User: What is the target?

Model: It is the tellurite resistance protein TerB from Aquisphaera, or possibly one domain of it.

User: Where is the site? The binder is an 83-residue minibinder, and these are the sequences.

Target: MGFFNALKRVLTHEGRKEADDDATRRIRDLWGLDEEEPGASPSATVGADASAYDRSQWQKRLQRIVDELPESRPRWADLMQDAHALHLEPAWLHERHLEALALLVRRAVADRVFSEQEHRRIDLARDLMNIPEEEAVKVLHDIVAEAEAVFGAPIKDEG

Starting binder: NKYFRFLEALERFVREEPFEPDLRRRARRTVRRFRRILREPDPERYRAALRWMYEWLRLEFAAEDDALIRELIRRLRDFIRRN

This is the structural model for those sequences.
């Protein structure tokens, strides 16, 4: 409940008006590209390819399930059971969850409109992934600011 | 301008290199979305649009282990850093 209200505050014109100058500065800060390459190179350790394959396949399942919410919700338990069986580390899982949330938010605002359906999908995804409200609000805030810079206009909230 | 020329170079890369068909289709769709954004008469938005495309491609393909996808993303990152 509180997360949904936090989403609405991020999308209000009054809050975004005060953040417009901050959004420009934040875009520069967010885009402070580090020296690391996206998609890290495979490790040279023995067995890394097999583990990388299992992680890759699990991550593809995560993306598909998140993309198909809410109908895919019954498949969440099996996904997380497999994460446990693969011994996927909690920190690695958390990062994958934040990435999945970020992609979902980017897709939701890509047409300049943030629909009620997308509100519900994002809220359900956050709940399943156990992402704390503060982290989810930051993800949404930063991505909305980026989108508004790209479009030169506020995102329309229909939720 | 250099942003349009770079985007054209990316589109050629996606068209001409031997991507797997599913990966090509997904990459082409994403690049074309951002070409539409860049048609608008606001050149100050071009760098922001390329950064947006970079993050989208990185996340879209985060689970893929494909050399051509990595090269696509690397070219975009390097262009953004230099420009």
């Amino acid at each position: 409940m509180g997360f949904f209200n936090a989403l609405k505050r991020v999308l209000t014109h009054e809050g975004r008006k005060e953040a417009d100058d901050d959004a420009t500065r934040r875009i520069r800060d967010l885009w402070g590209l580090d020296e690391e390459e996206p998609g890290a190179s495979p490790s040279a350790t023995v067995g890394a390819d097999a583990s990388a394959y299992d992680r890759s396949q699990w991550q593809k399942r995560l993306q598909r399930i998140v993309d198909e919410l809410p109908e895919s919700r019954p498949r969440w338990a099996d996904l997380m059971q497999d994460a446990h069986a693969l011994h996927l580390e909690p920190a690695w899982l958390h990062e994958r969850h934040l990435e999945a949330l970020a992609l979902l938010v980017r897709r939701a605002v890509a047409d300049r409109v943030f629909s009620e359906q997308e509100h519900r999908r994002i809220d359900l995804a956050r709940d399943l992934m156990n992402i704390p409200e503060e982290e989810a609000v930051k993800v949404l805030h930063d991505i909305v600011a980026e989108a508004e810079a790209v479009f030169g206009a506020p995102i329309k909230d229909e939720g | 301008n250099k942003y349009f020329r770079f985007l054209e170079a990316l589109e050629r890369f996606v068209r001409e290199e031997p991507f797997e068909p599913d990966l090509r289709r997904r990459a082409r769709r994403t690049v074309r979305r951002f070409r539409r954004i860049l048609r608008e008469p606001d050149p100050e938005r071009y760098r922001a649009a390329l950064r947006w495309m970079y993050e989208w491609l990185r996340l879209e393909f985060a689970a893929e282990d494909d050399a051509l996808i990595r090269e696509l993303i690397r070219r975009l990152r390097d262009f953004i850093r230099r420009n």

Model: The site is mostly helical. The target offers nonpolar residues such as W31, L103, V109, V150 and F151, alongside positively charged K60, R106, R107 and R112. The binder meets them mainly with its third helix. All structures here are modeled, so every effect on binding is a prediction, not a measurement.

User: What does I80→Q do to the binder?

Model: Predicted affinity falls sharply. I80, in the fourth helix, rests against the target's L33, whereas the mutant has no reliable placement on the target. A polar amide may be unwelcome beside that leucine, though this does not show that isoleucine itself is required.

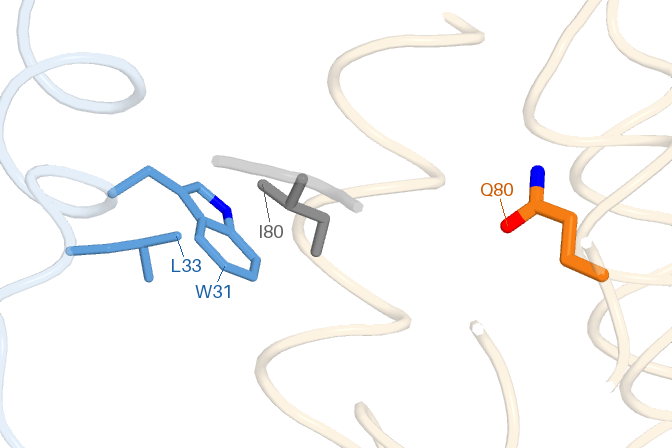
I80→Q near the target's W31 and L33, with the old side chain gray, the new one orange and target residues blue. Each close-up shows one of several predicted models, with close polar atoms joined by dashes; the text counts only contacts that most of the models share.

User: What about A49→S/E60→T?

Model: The pair is predicted to impair binding severely. In the third helix, A49 grazes the target's V150 and E60 forms a salt bridge with its R107. The mutant cannot be positioned with confidence. Threonine cannot supply that charge pairing, which is a plausible cause, but the serine could also be responsible.

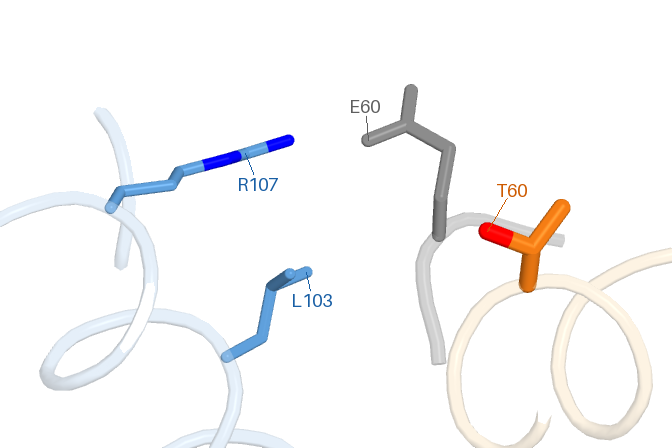
E60→T with the target's L103 and R107.

User: And R33→E?

Model: It is predicted to be tolerated, ranking about level with the start. R33, in the second helix, lies against the target's A110, while glutamate finds no lasting partner. That contact seems to contribute little.

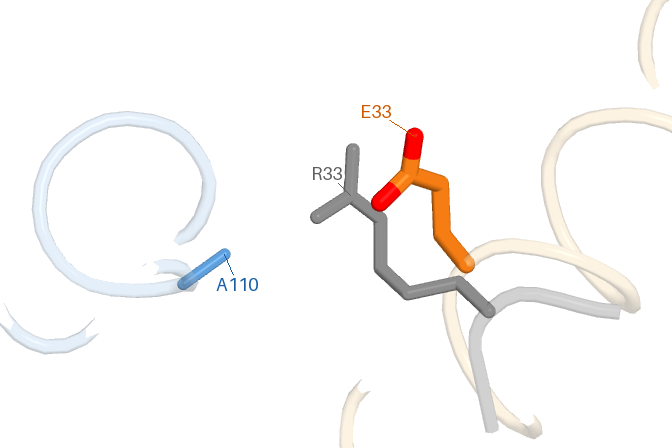
R33→E with the target's A110.

User: How does I37→L fare?

Model: Predicted affinity is essentially unchanged. From the second helix, I37 touches the target's V150 and F151. Leucine keeps only F151, and the binder shifts position. Either nonpolar shape appears to serve.

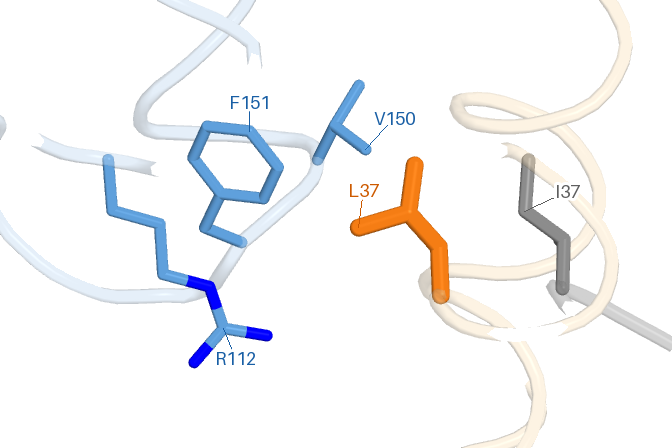
I37→L with the target's R112, V150 and F151.

User: What happens with R51→Q?

Model: It ranks about the same. R51, in the third helix, leans on the target's W31, whereas glutamine only brushes T24, I27 and R28. The binder's R45 also loses its hydrogen bond to the target's V150 backbone. Neither interaction looks essential.

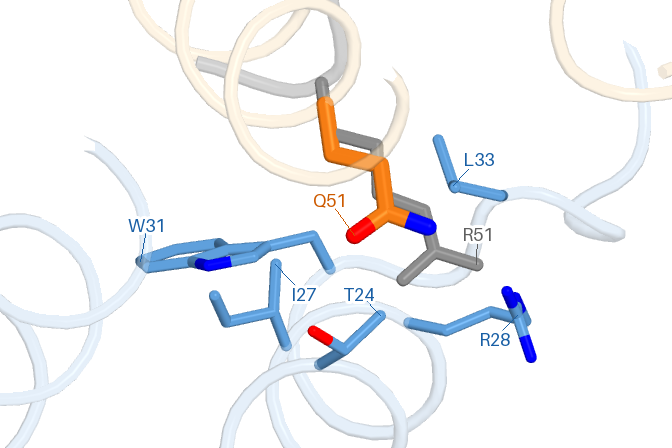
R51→Q with the target's T24, I27, R28, W31 and L33.

User: And R51→V/I80→A?

Model: This combination is predicted to be tolerated, with no clear gain. V51 nestles against the target's L30 and W31, while A80 gives up L33 and just reaches W31. Elsewhere, the binder's R45 and W52 lose some contact with the target's V150 and F151. Its R36 meets the target's D111, and its R39 approaches the like-charged R112.

Since alanine is acceptable here, glutamine's problem at position 80 may be polarity more than lost bulk, although V51 could be compensating.

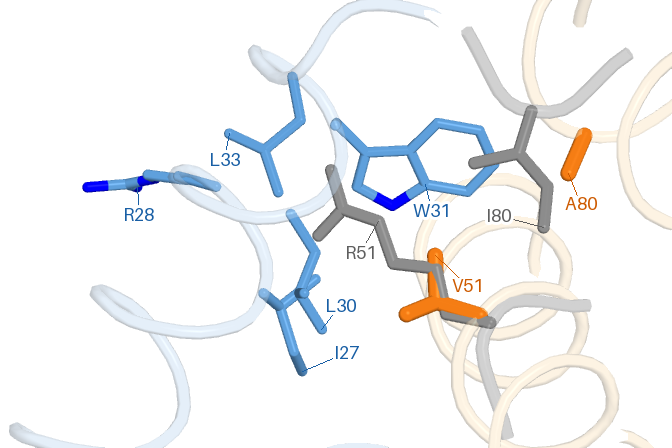
R51→V/I80→A with the target's I27, R28, L30, W31 and L33.

User: What does A63→N do?

Model: It underperforms badly in silico. A63, in the loop after the third helix, tucks against the target's Q59 and K60, and its backbone hydrogen-bonds to S56. No dependable complex emerges with asparagine. Such a close approach probably leaves little room for a larger, polar side chain.

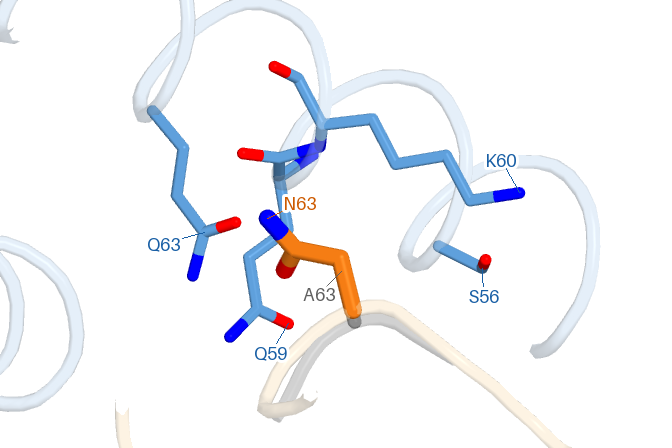
A63→N with the target's S56, Q59, K60 and Q63.

User: What about L59→Y?

Model: The mutation is predicted to be highly damaging. L59, in the third helix, fits among the target's E99, A102 and L103, with a backbone hydrogen bond to Q63. The mutant's binding mode is uncertain, but tyrosine's rigid ring and hydroxyl may not fit the space that leucine fills.

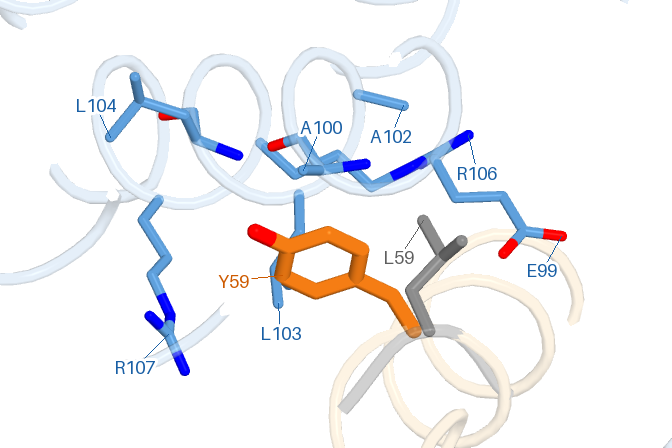
L59→Y with target residues including E99, A102 and L103.

User: And P41→I?

Model: Predicted affinity rises, and this mutant becomes the working design. P41, in the loop before the third helix, has no persistent target contact, but isoleucine reaches the target's V150 and F151. The binder's R45 loses its contact with F151 and its hydrogen bond to the V150 backbone. Covering this greasy patch with a nonpolar side chain apparently outweighs those losses.

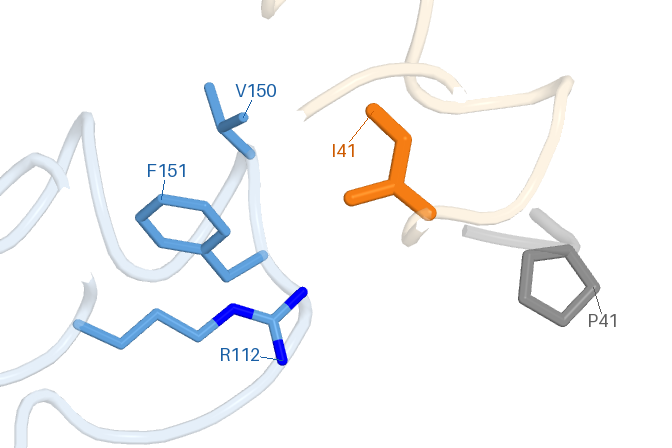
P41→I with the target's R112, V150 and F151.

User: How does W52→F do on that background?

Model: It is predicted to improve binding and joins I41 in the working design. W52, in the third helix, sits against the target's R106, V109, A147 and V150. Phenylalanine keeps all four, adds E146, and hydrogen-bonds to R106 through its own backbone, while the binder's L59 loses its bond to the target's Q63. The smaller ring may seat more comfortably in this largely nonpolar pocket.

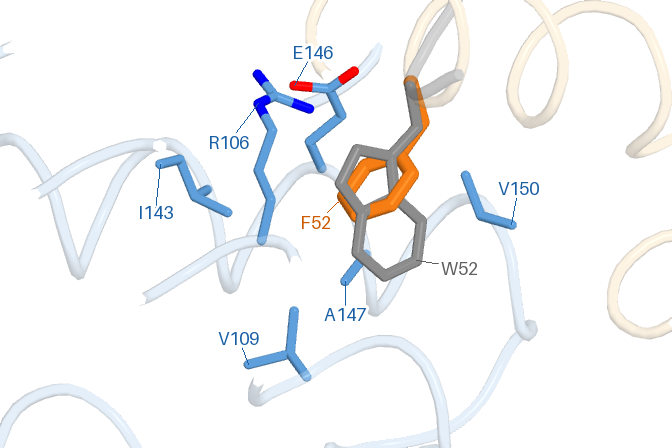
W52→F with the target's R106, V109, I143, E146, A147 and V150.

User: What about A49→S/R77→Y?

Model: It ranks far lower than the working design. S49 loses alanine's light touch on the target's V150, and neither residue at position 77, in the fourth helix, holds a stable contact. The binder moves: F52 loses the target's V109 and its bond to R106, and E60 loses a backbone bond to the target's Q63. A49→S appears in two mutants that rank far lower, which makes it suspect, but it is never tested alone.

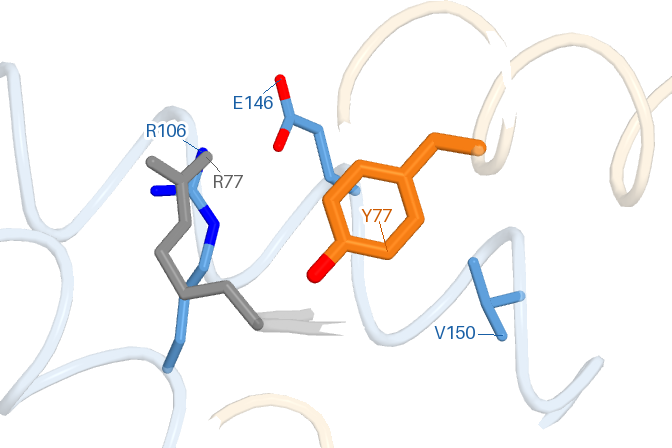
R77→Y with the target's R106, E146 and V150.

User: And R51→P/R58→E?

Model: Predicted affinity falls steeply. In the working design, R51 only skims the target's E146 and R58 has no regular partner. The mutant has no trustworthy docked structure, so contacts explain little. Position 51 accepts glutamine and valine in earlier mutants, but proline lacks a backbone NH and may distort the third helix. The charge reversal at 58 could contribute too.

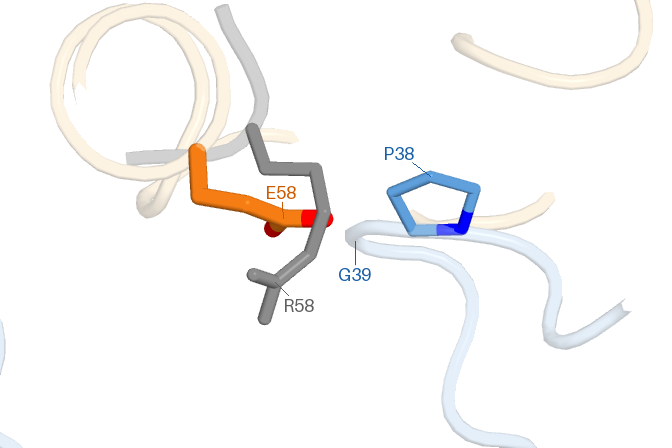
R58→E with the target's P38 and G39.

User: What does F6→A/F13→L do?

Model: The mutant outperforms the working design in silico, and both mutations are kept. Both positions lie in the first helix, with no consistent target contact before or after, so the contacts do not explain the gain. The binder's internal packing may change, and neither mutation can be credited separately.

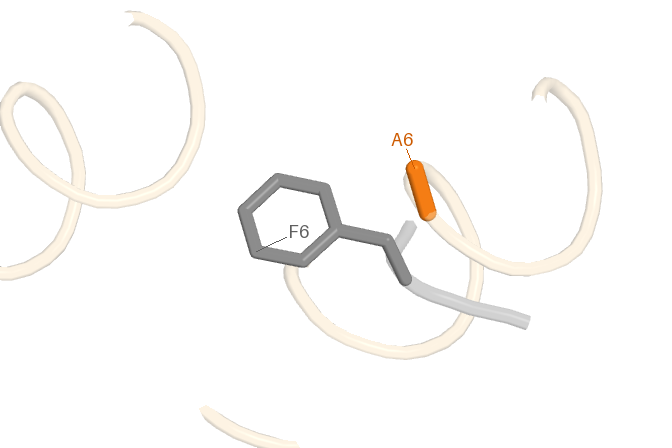
F6→A, with no target residue close enough to draw.

User: What about W56→G?

Model: It is predicted to impair binding. W56, in the third helix, covers the target's R107 and A110, while glycine hardly reaches L103 and R106. The binder shifts, its R33 and F52 losing hydrogen bonds to the target's R107 and R106, and F52 leaving V109. A new backbone bond from the binder's E40 to the target's R112 does not make up for this. Glycine probably costs both contact surface and helix stability.

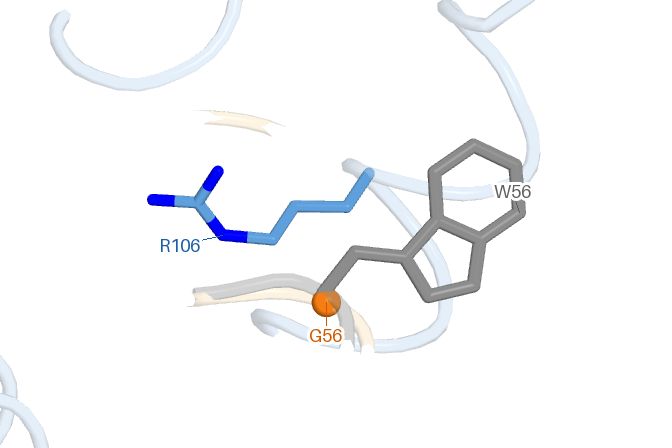
W56→G with the target's R106.

User: And R81→W?

Model: Predicted affinity holds about steady, and the working design stays as it is. R81, in the fourth helix, forms a salt bridge with the target's E35, whereas tryptophan settles on no partner. That peripheral charge pair seems dispensable.

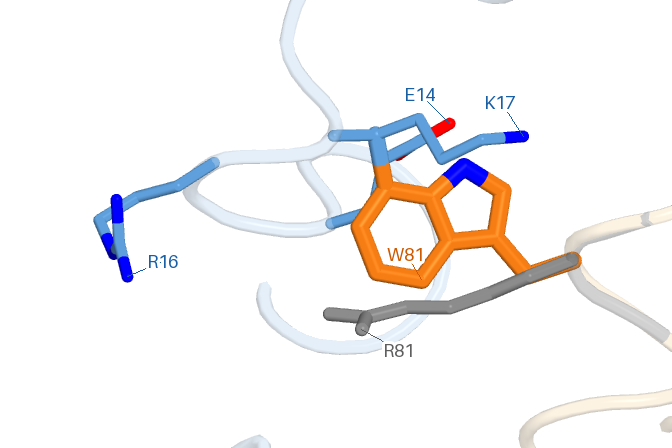
R81→W with the target's E14, R16 and K17.

User: Which design is best overall?

Model: The one carrying F6→A/F13→L/P41→I/W52→F. It ranks far higher than the start, and its interface is modeled with confidence.

Final binder: NKYFRALEALERLVREEPFEPDLRRRARRTVRRFRRILREIDPERYRAALRFMYEWLRLEFAAEDDALIRELIRRLRDFIRRN

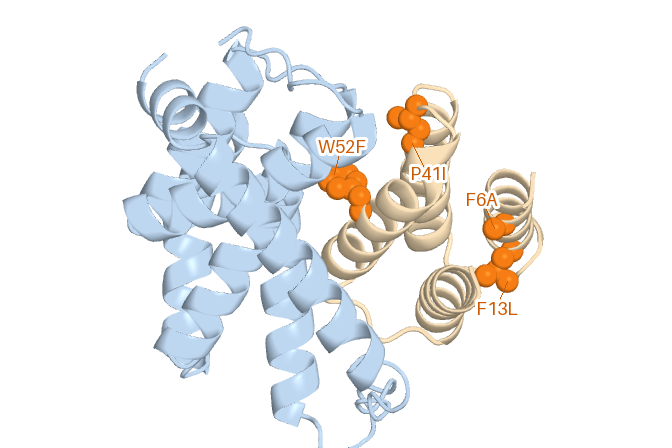
The final complex, with the target pale blue, the binder pale orange and side chains that differ from the start as orange spheres.

User: So what does this target want from a binder?

Model: The predictions favor an intact third helix with well-fitted nonpolar side chains. On the binder, that means phenylalanine over tryptophan at 52, against the target's R106, V109 and V150; a broad ring at 56, over R107 and A110; and leucine at 59, beside A102 and L103. They also favor aliphatic residues at 37 and 41 to cover the target's V150 and F151, and a small residue at 63 against its Q59 and K60.

The binder's E60 and E64 complement the target's R107 and K60, although neither salt bridge is tested in isolation. Binder positions 33, 51 and 81 are more forgiving, and the paired smaller residues at 6 and 13 are favored for reasons the interface does not reveal.

The predictions argue against glycine at 56, tyrosine at 59, asparagine at 63 and glutamine at 80. Serine at 49 and proline at 51 are also best avoided, though the evidence for each comes only from double mutants.